# Fitting a helical minibinder to ZapA

How can a small protein cover a surface where oily side chains lie among charged ones? Burying hydrocarbon is generally rewarding, but taking a charge out of water is costly unless it finds a partner. This is the problem posed by our site on cell division protein ZapA, from an unclassified member of the Rhodobacterales.

Target sequence: MSQVTIKIGGRSFDVVCQEGEENYLKTAASMLDEEAQKLESAGARITESRMLLMAGLLLADRTAASEEKLSKRNDASYSEAPDSEISKHNSILDTKLKAAELEISNLKSQISNQHISSDKDTDNNQINLETVQLEIDEAKATISFMLNKVKSLV

Starting binder, with 69 residues and three helices: SSLAAIISLIRSFARRAPSPRARRRLLILFIFAEDLDERRRAAGDDDDEEEEEAIEATERMLNIMPSSQ

This is the structural model for those sequences.
């Protein structure tokens, strides 16, 4: 029996394995550490258990995408996807983008209506409404960026 | 809050995602953002700077996901 230390996301783990299996285990750990390093670059403080969970989910997504790509390559040898399928996909994304923009606008209206009806102190209400408006505008910009990124992922 | 609105929108996009890959990625992003928001709220931290940091981390998390074909 052999003991190997593996490093994932800046954390060390001791694992017992059979002699001759150390490199196999280190290779697997390196794949998980790649995803953990991406997660660390996002800058969030997270616990060890959440770091491992998120790294595992990211690696699973990478594996599923790779398997899908290999499946599409095999299917492509029998048939080619027409441009009409890509155009249909983009239309669906555009519809979802507009729906998301509508949801943001509805939330903004709900917040404005709430503040208008709740207080007679005009100066405080104006300050609160401007602060909420800035937060809504920032959220809309972030969401628009995320929607464009999602469109590129399809 | 702004983070809560973003989390709600991500969940909405995941339900309407056009492909299983897009849905999976949005769900991963949703879990990440929800965990940040839960920690922030559990710590009793209503600071705008901490909320903005969580929003930026969520943006960066989305950016590290590889582009689709």
């Amino acid at each position: 029996m052999s003991q190997v230390t593996i490093k994932i996301g800046g954390r060390s783990f001791d694992v017992v394995c059979q002699e001759g299996e150390e490199n196999y285990l280190k290779t697997a750990a390196s794949m998980l550490d790649e995803e953990a390093q991406k997660l660390e670059s996002a800058g969030a403080r997270i616990t060890e258990s959440r770091m491992l969970l998120m790294a595992g989910l990211l690696l699973a997504d990478r594996t599923a995408a790779s398997e899908e790509k290999l499946s599409k390559r095999n299917d492509a040898s029998y048939s080619e996807a027409p441009d009409s399928e890509i155009s249909k996909h983009n239309s669906i994304l555009d519809t979802k983008l507009k729906a998301a923009e509508l949801e943001i606008s509805n939330l903004k209206s709900q917040i404005s209506n709430q503040h208008i009806s709740s207080d007679k102190d005009t100066d405080n209400n104006q300050i609160n409404l401007e602060t909420v408006q800035l937060e809504i505008d920032e959220a809309k910009a972030t969401i628009s960026f995320m929607l464009n990124k999602v469109k590129s992922l399809v | 809050s702004s983070l809560a609105a973003i989390i709600s929108l991500i969940r909405s996009f995941a339900r309407r995602a056009p492909s299983p890959r897009a849905r999976r990625r949005l769900l991963i992003l949703f879990i990440f953002a929800e965990d940040l928001d839960e920690r922030r709220r559990a710590a009793g931290d209503d600071d705008d700077e901490e909320e903005e940091e969580a929003i930026e981390a969520t943006e960066r998390m989305l950016n590290i996901m590889p582009s689709s074909q």

All structures and binding outcomes here are computed predictions, not measured results. Each trial mutates the current lead and is compared with it, and only favored mutations carry forward.

## Trial 1: D35F

What happens when D35F replaces an acid with an aromatic ring in helix 2?

Result: The calculation strongly favors it, making this the current lead. D35 forms a salt bridge with target R50, whereas F35 lies against target R50, L53 and M54. The pose shifts, and binder E38 takes over the salt bridge, so the design probably gains nonpolar burial while keeping a charge pair.

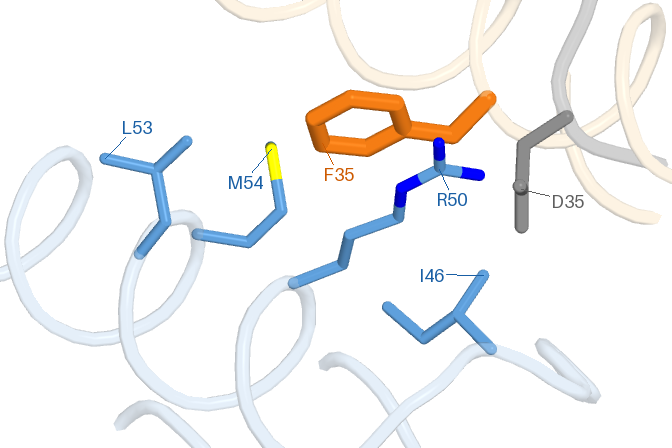
D35F beside target I46, R50, L53 and M54, with the old side chain gray, the new orange and the target's residues blue. Throughout, dashed lines are the polar contacts of just the one model drawn; some don't hold up in repeat predictions, and the text doesn't count them.

## Trial 2: R39Q and I64L

Do R39Q in helix 2 and I64L in helix 3 matter?

Result: The calculation is indifferent. Q39 keeps the hydrogen bond to target R45's backbone, shedding both the repulsion and the packing with that residue, which may offset each other. L64 stays against target K38 and adds S41.

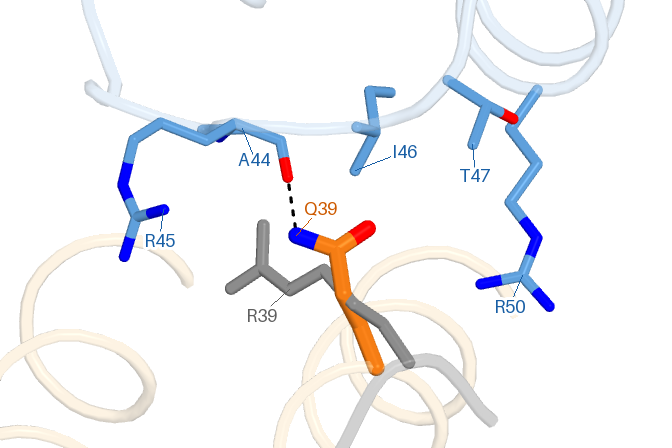
R39Q near target R45, I46 and R50.

## Trial 3: I28F and E59N

How does I28F in helix 2 fare alongside E59N in helix 3?

Result: The pair is disfavored. F28 retains target L57 and reaches D61, while N59 exchanges a glancing contact with target T142 for packing against F145. These added contacts do not explain the setback.

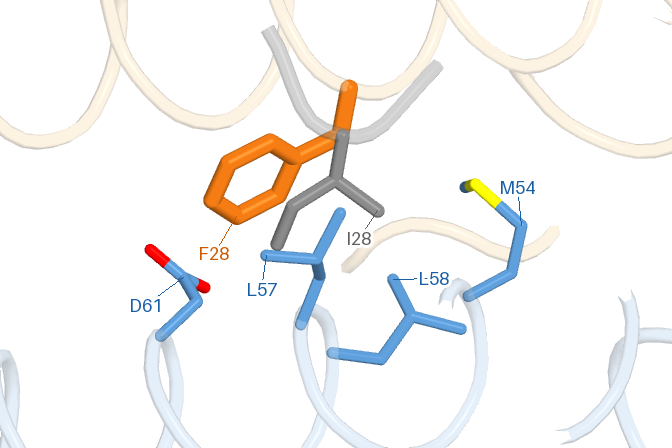
I28F among target M54, L57, L58 and D61.

## Trial 4: F32V

What does F32V, a smaller hydrophobic residue in helix 2, do?

Result: It is strongly disfavored. F32 nestles against target L39, A44 and M54, but with valine the binder cannot be placed reliably. Valine is presumably too short to span this patch.

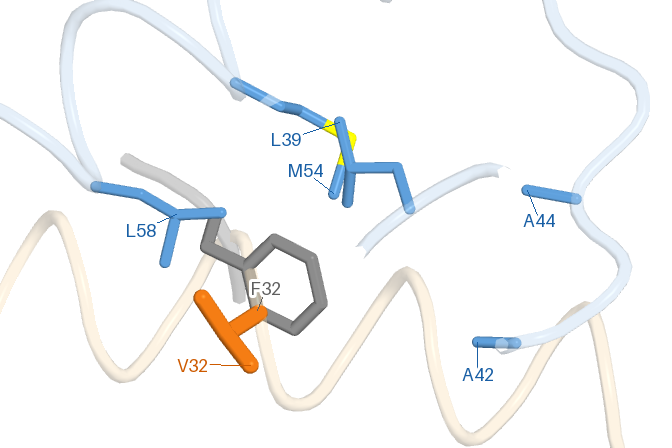
F32V facing target L39, A44 and M54.

## Trial 5: R24Q and R39M

What if R24Q and R39M remove positive charge from helix 2?

Result: The calculation disfavors this. Q24 gives up the salt bridge to target D61. M39 leaves target R45 for T47, losing the backbone hydrogen bond, and binder E50 also parts from R45. Lost polar pairing is a plausible cause, though neither mutation is tested alone.

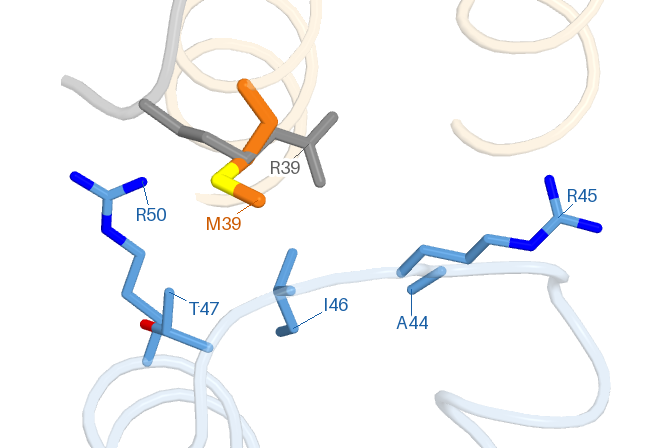
R39M near target R45, I46 and T47.

## Trial 6: F35I

How does the aliphatic side chain of F35I compare in helix 2?

Result: Neither version is clearly favored, so F35 stays. Isoleucine keeps target R50 and M54 and swaps L53 for I46. This suggests that nonpolar bulk matters here more than aromaticity.

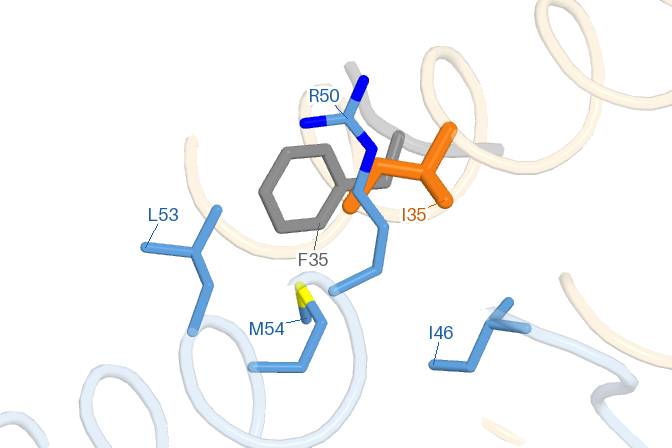
F35I beside target I46, R50, L53 and M54.

## Trial 7: E50D

What follows when E50D shortens an acid in helix 3?

Result: The shorter acid is disfavored. E50 forms a salt bridge with target R45, while D50 finds no lasting partner. Aspartate carries the same charge but apparently lacks the reach.

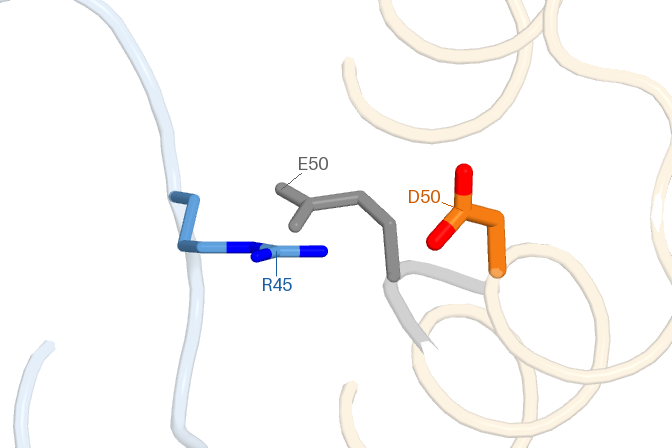
E50D with target R45.

## Trial 8: R39E and E50F

What comes of combining R39E in helix 2 with E50F in helix 3?

Result: It is roughly a tie. E39 leaves target R45 to contact I46 and pair with R50. Binder F50 rests against target R45 in place of the salt bridge. The new charge pair may compensate for the old.

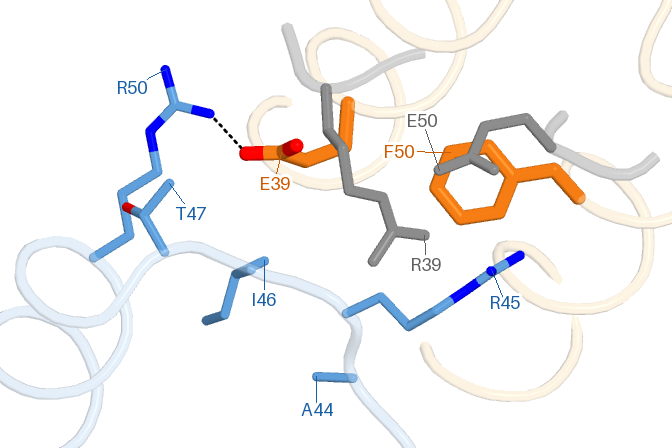
R39E and E50F around target R45, I46 and R50.

## Trial 9: L9R and R39Y

Where do L9R in helix 1 and R39Y in helix 2 take us?

Result: The pair is favored, and both enter the current lead. L9 lies against target M146, whereas R9 only grazes F145. Y39 gives up the backbone hydrogen bond and spreads over target R45, I46 and T47 as the pose shifts. Packing without charge repulsion may help, but the credit cannot be divided.

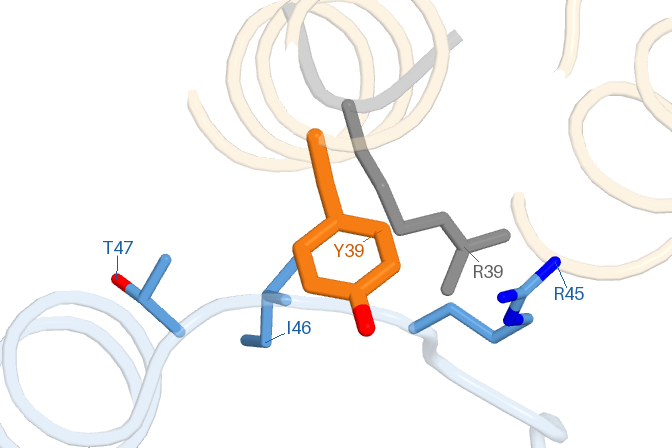
R39Y by target R45, I46 and T47, with the old binder overlaid on the new pose.

## Trial 10: S2Q

Does S2Q, at the start of helix 1, make a difference?

Result: The calculation sees little change. Neither side chain holds a steady contact with ZapA. In a shifted pose, binder E53 pairs with target R45, while binder Y39 and L62 lose target T47 and F145, respectively.

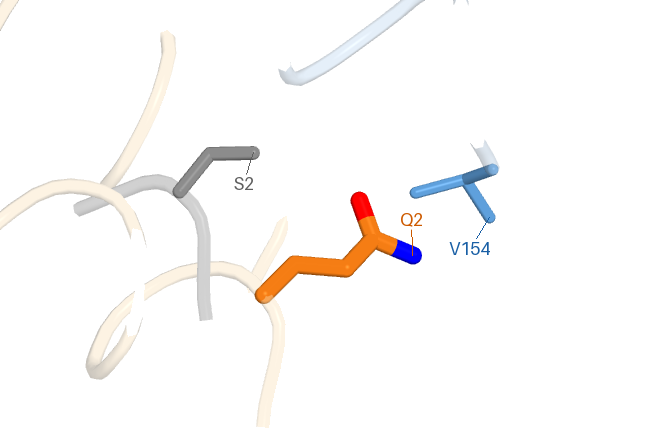
S2Q with target V154.

## Trial 11: P18S and P66R

What about replacing prolines, with P18S in the first loop and P66R in helix 3?

Result: The calculation favors the combination, which becomes the current lead. P18 merely brushes target H89 and L93; in the new pose, S18 hydrogen-bonds to target E135. Unlike the unengaged P66, R66 meets target I136 and K140 and forms a salt bridge with D137. These partnerships may outweigh repulsion from K140, though either mutation could be responsible.

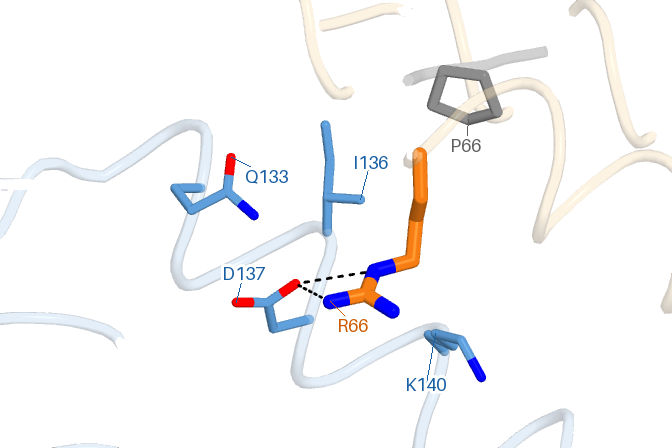
P66R near target I136, D137 and K140, with the old binder overlaid on the new pose.

## Trial 12: S2Q and E59L

How does S2Q in helix 1 fare with E59L in helix 3?

Result: The calculation has no real preference. Q2 skims target V150 as serine does, and L59 loses glutamate's faint contact with target S144 and L147. The pose moves, but both positions appear peripheral.

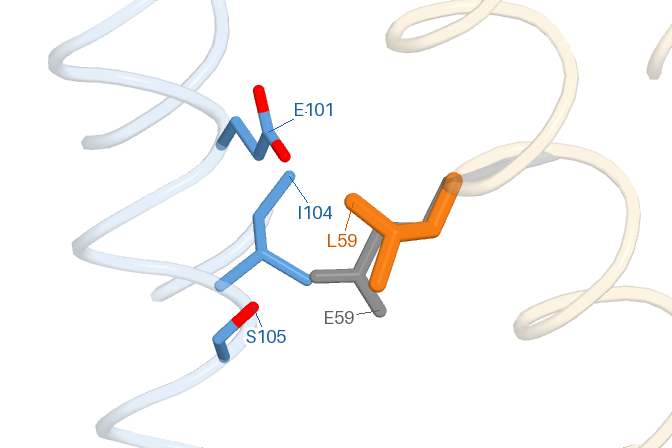
E59L with target E101, I104 and S105, the old binder overlaid on the new pose.

## Trial 13: F35Y and A57L

What if F35Y adds a hydroxyl in helix 2 and A57L adds bulk in helix 3?

Result: Together they are heavily disfavored. Y35 abandons target L53 and M54, contacting I46 and hydrogen-bonding to T47's backbone. Binder L57 presses against target G43 and A44, a loop that alanine scarcely reaches. Lost nonpolar burial or crowding of the loop could be to blame.

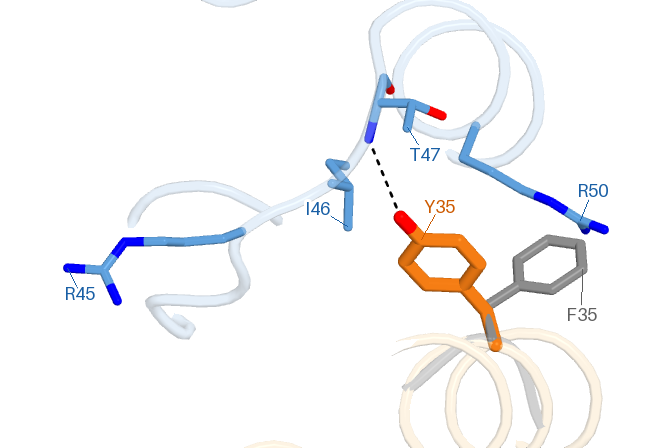
F35Y near target I46, T47 and R50, with the old binder overlaid on the new pose.

## Trial 14: L36Y and A57S

Do L36Y in helix 2 and A57S in helix 3 tip the balance?

Result: The designs come out about level. Y36 keeps target A44 and R45 but loses I46, while S57 gains a hydrogen bond to target A42's backbone. That bond may only repay the cost of shedding water.

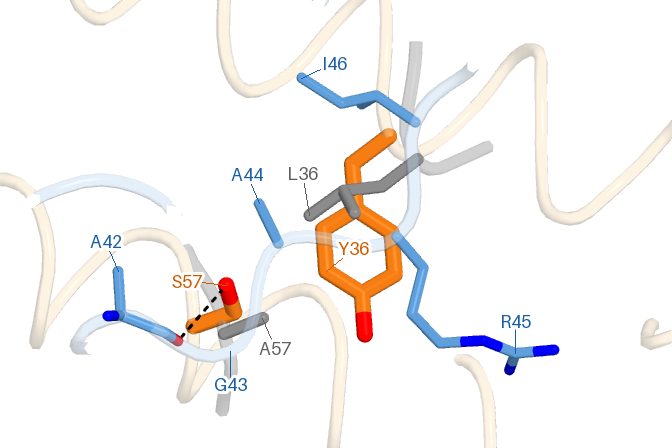
L36Y and A57S along target A42 through I46.

## Trial 15: I6A and E53I

What is the effect of I6A in helix 1 with E53I in helix 3?

Result: The pair is neither favored nor disfavored. A6 loses target M146, and I53 makes fuller contact with target R45 than glutamate does. In the shifted pose, binder I10 and F13 also lose contacts, suggesting that helix 1's placement is adaptable.

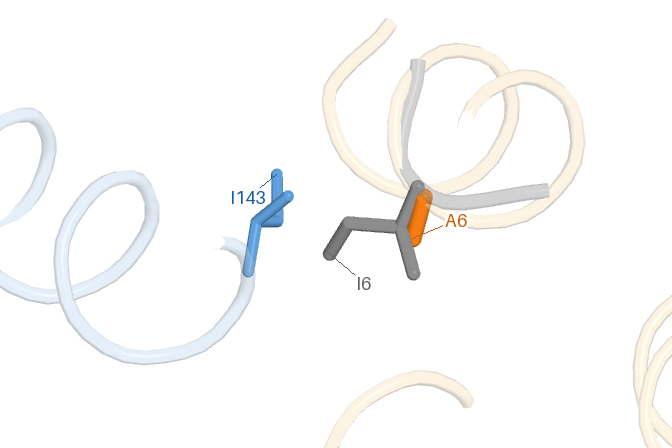
I6A with target I143, the old binder overlaid on the new pose.

## Trial 16: A17H and I64F

How are the rings of A17H in the first loop and I64F in helix 3 received?

Result: They are disfavored by the calculation. H17 loses alanine's slight contact with target E135, and binder S18 loses its backbone hydrogen bond there as the pose shifts. I64 fits against target K38, S41 and A42, but F64 retains only K38. Either disturbance could matter.

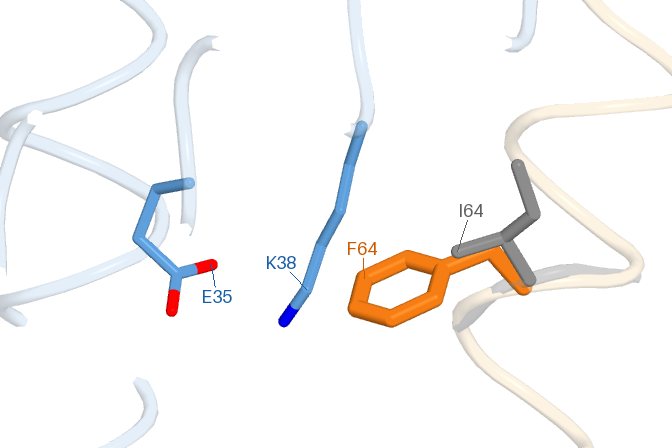
I64F near target E35 and K38, with the old binder overlaid on the new pose.

## Trial 17: E50T and L62V

What happens when E50T and L62V put smaller residues in helix 3?

Result: The calculation finds them about equal to the current lead. T50 loses the salt bridge to target R45, while a pose shift carries position 62 from target K140 to K149, V150 and L153. The new packing may offset the lost charge pair.

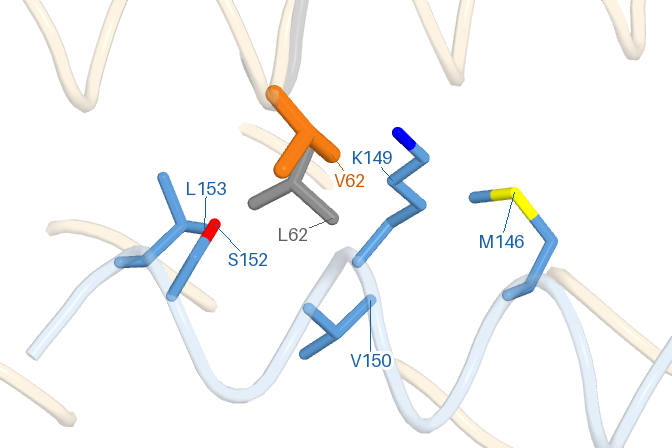
L62V near target K149, V150 and L153, with the old binder overlaid on the new pose.

## What ZapA wants from a binder

The best design overall carries L9R, P18S, D35F, R39Y and P66R. The calculation strongly favors it over the start and models its interface with confidence.

Final sequence: SSLAAIISRIRSFARRASSPRARRRLLILFIFAEFLDEYRRAAGDDDDEEEEEAIEATERMLNIMRSSQ

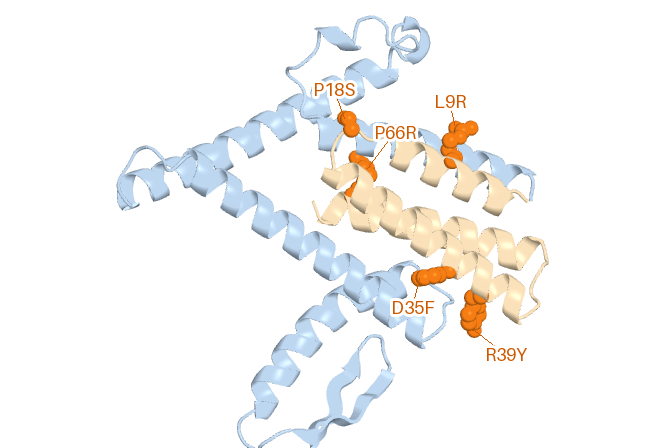
The final complex, with ZapA pale blue, the binder pale orange and side chains that differ from the start as orange spheres.

The predictions favor a nonpolar center on binder helix 2: phenylalanine at 32 against target L39, A44 and M54, and phenylalanine or isoleucine at 35 against target R50 and M54. Around it, the model pairs binder R24 and R25 with target D61, binder E38 with target R50, and binder E50 with target R45, although that pairing is expendable in some combinations.

Toward the edges, the predictions favor binder Y39 over the target loop, S18 beside target E135 and R66 beside target D137, each supported only as part of a double mutation.

They argue against valine at 32 and aspartate at 50. Evidence from paired mutations also suggests caution with phenylalanine at 28 or 64, tyrosine at 35, leucine at 57 and loss of the charge at 24. Extra contacts alone do not ensure better predicted binding; size and polarity must suit the patch they meet.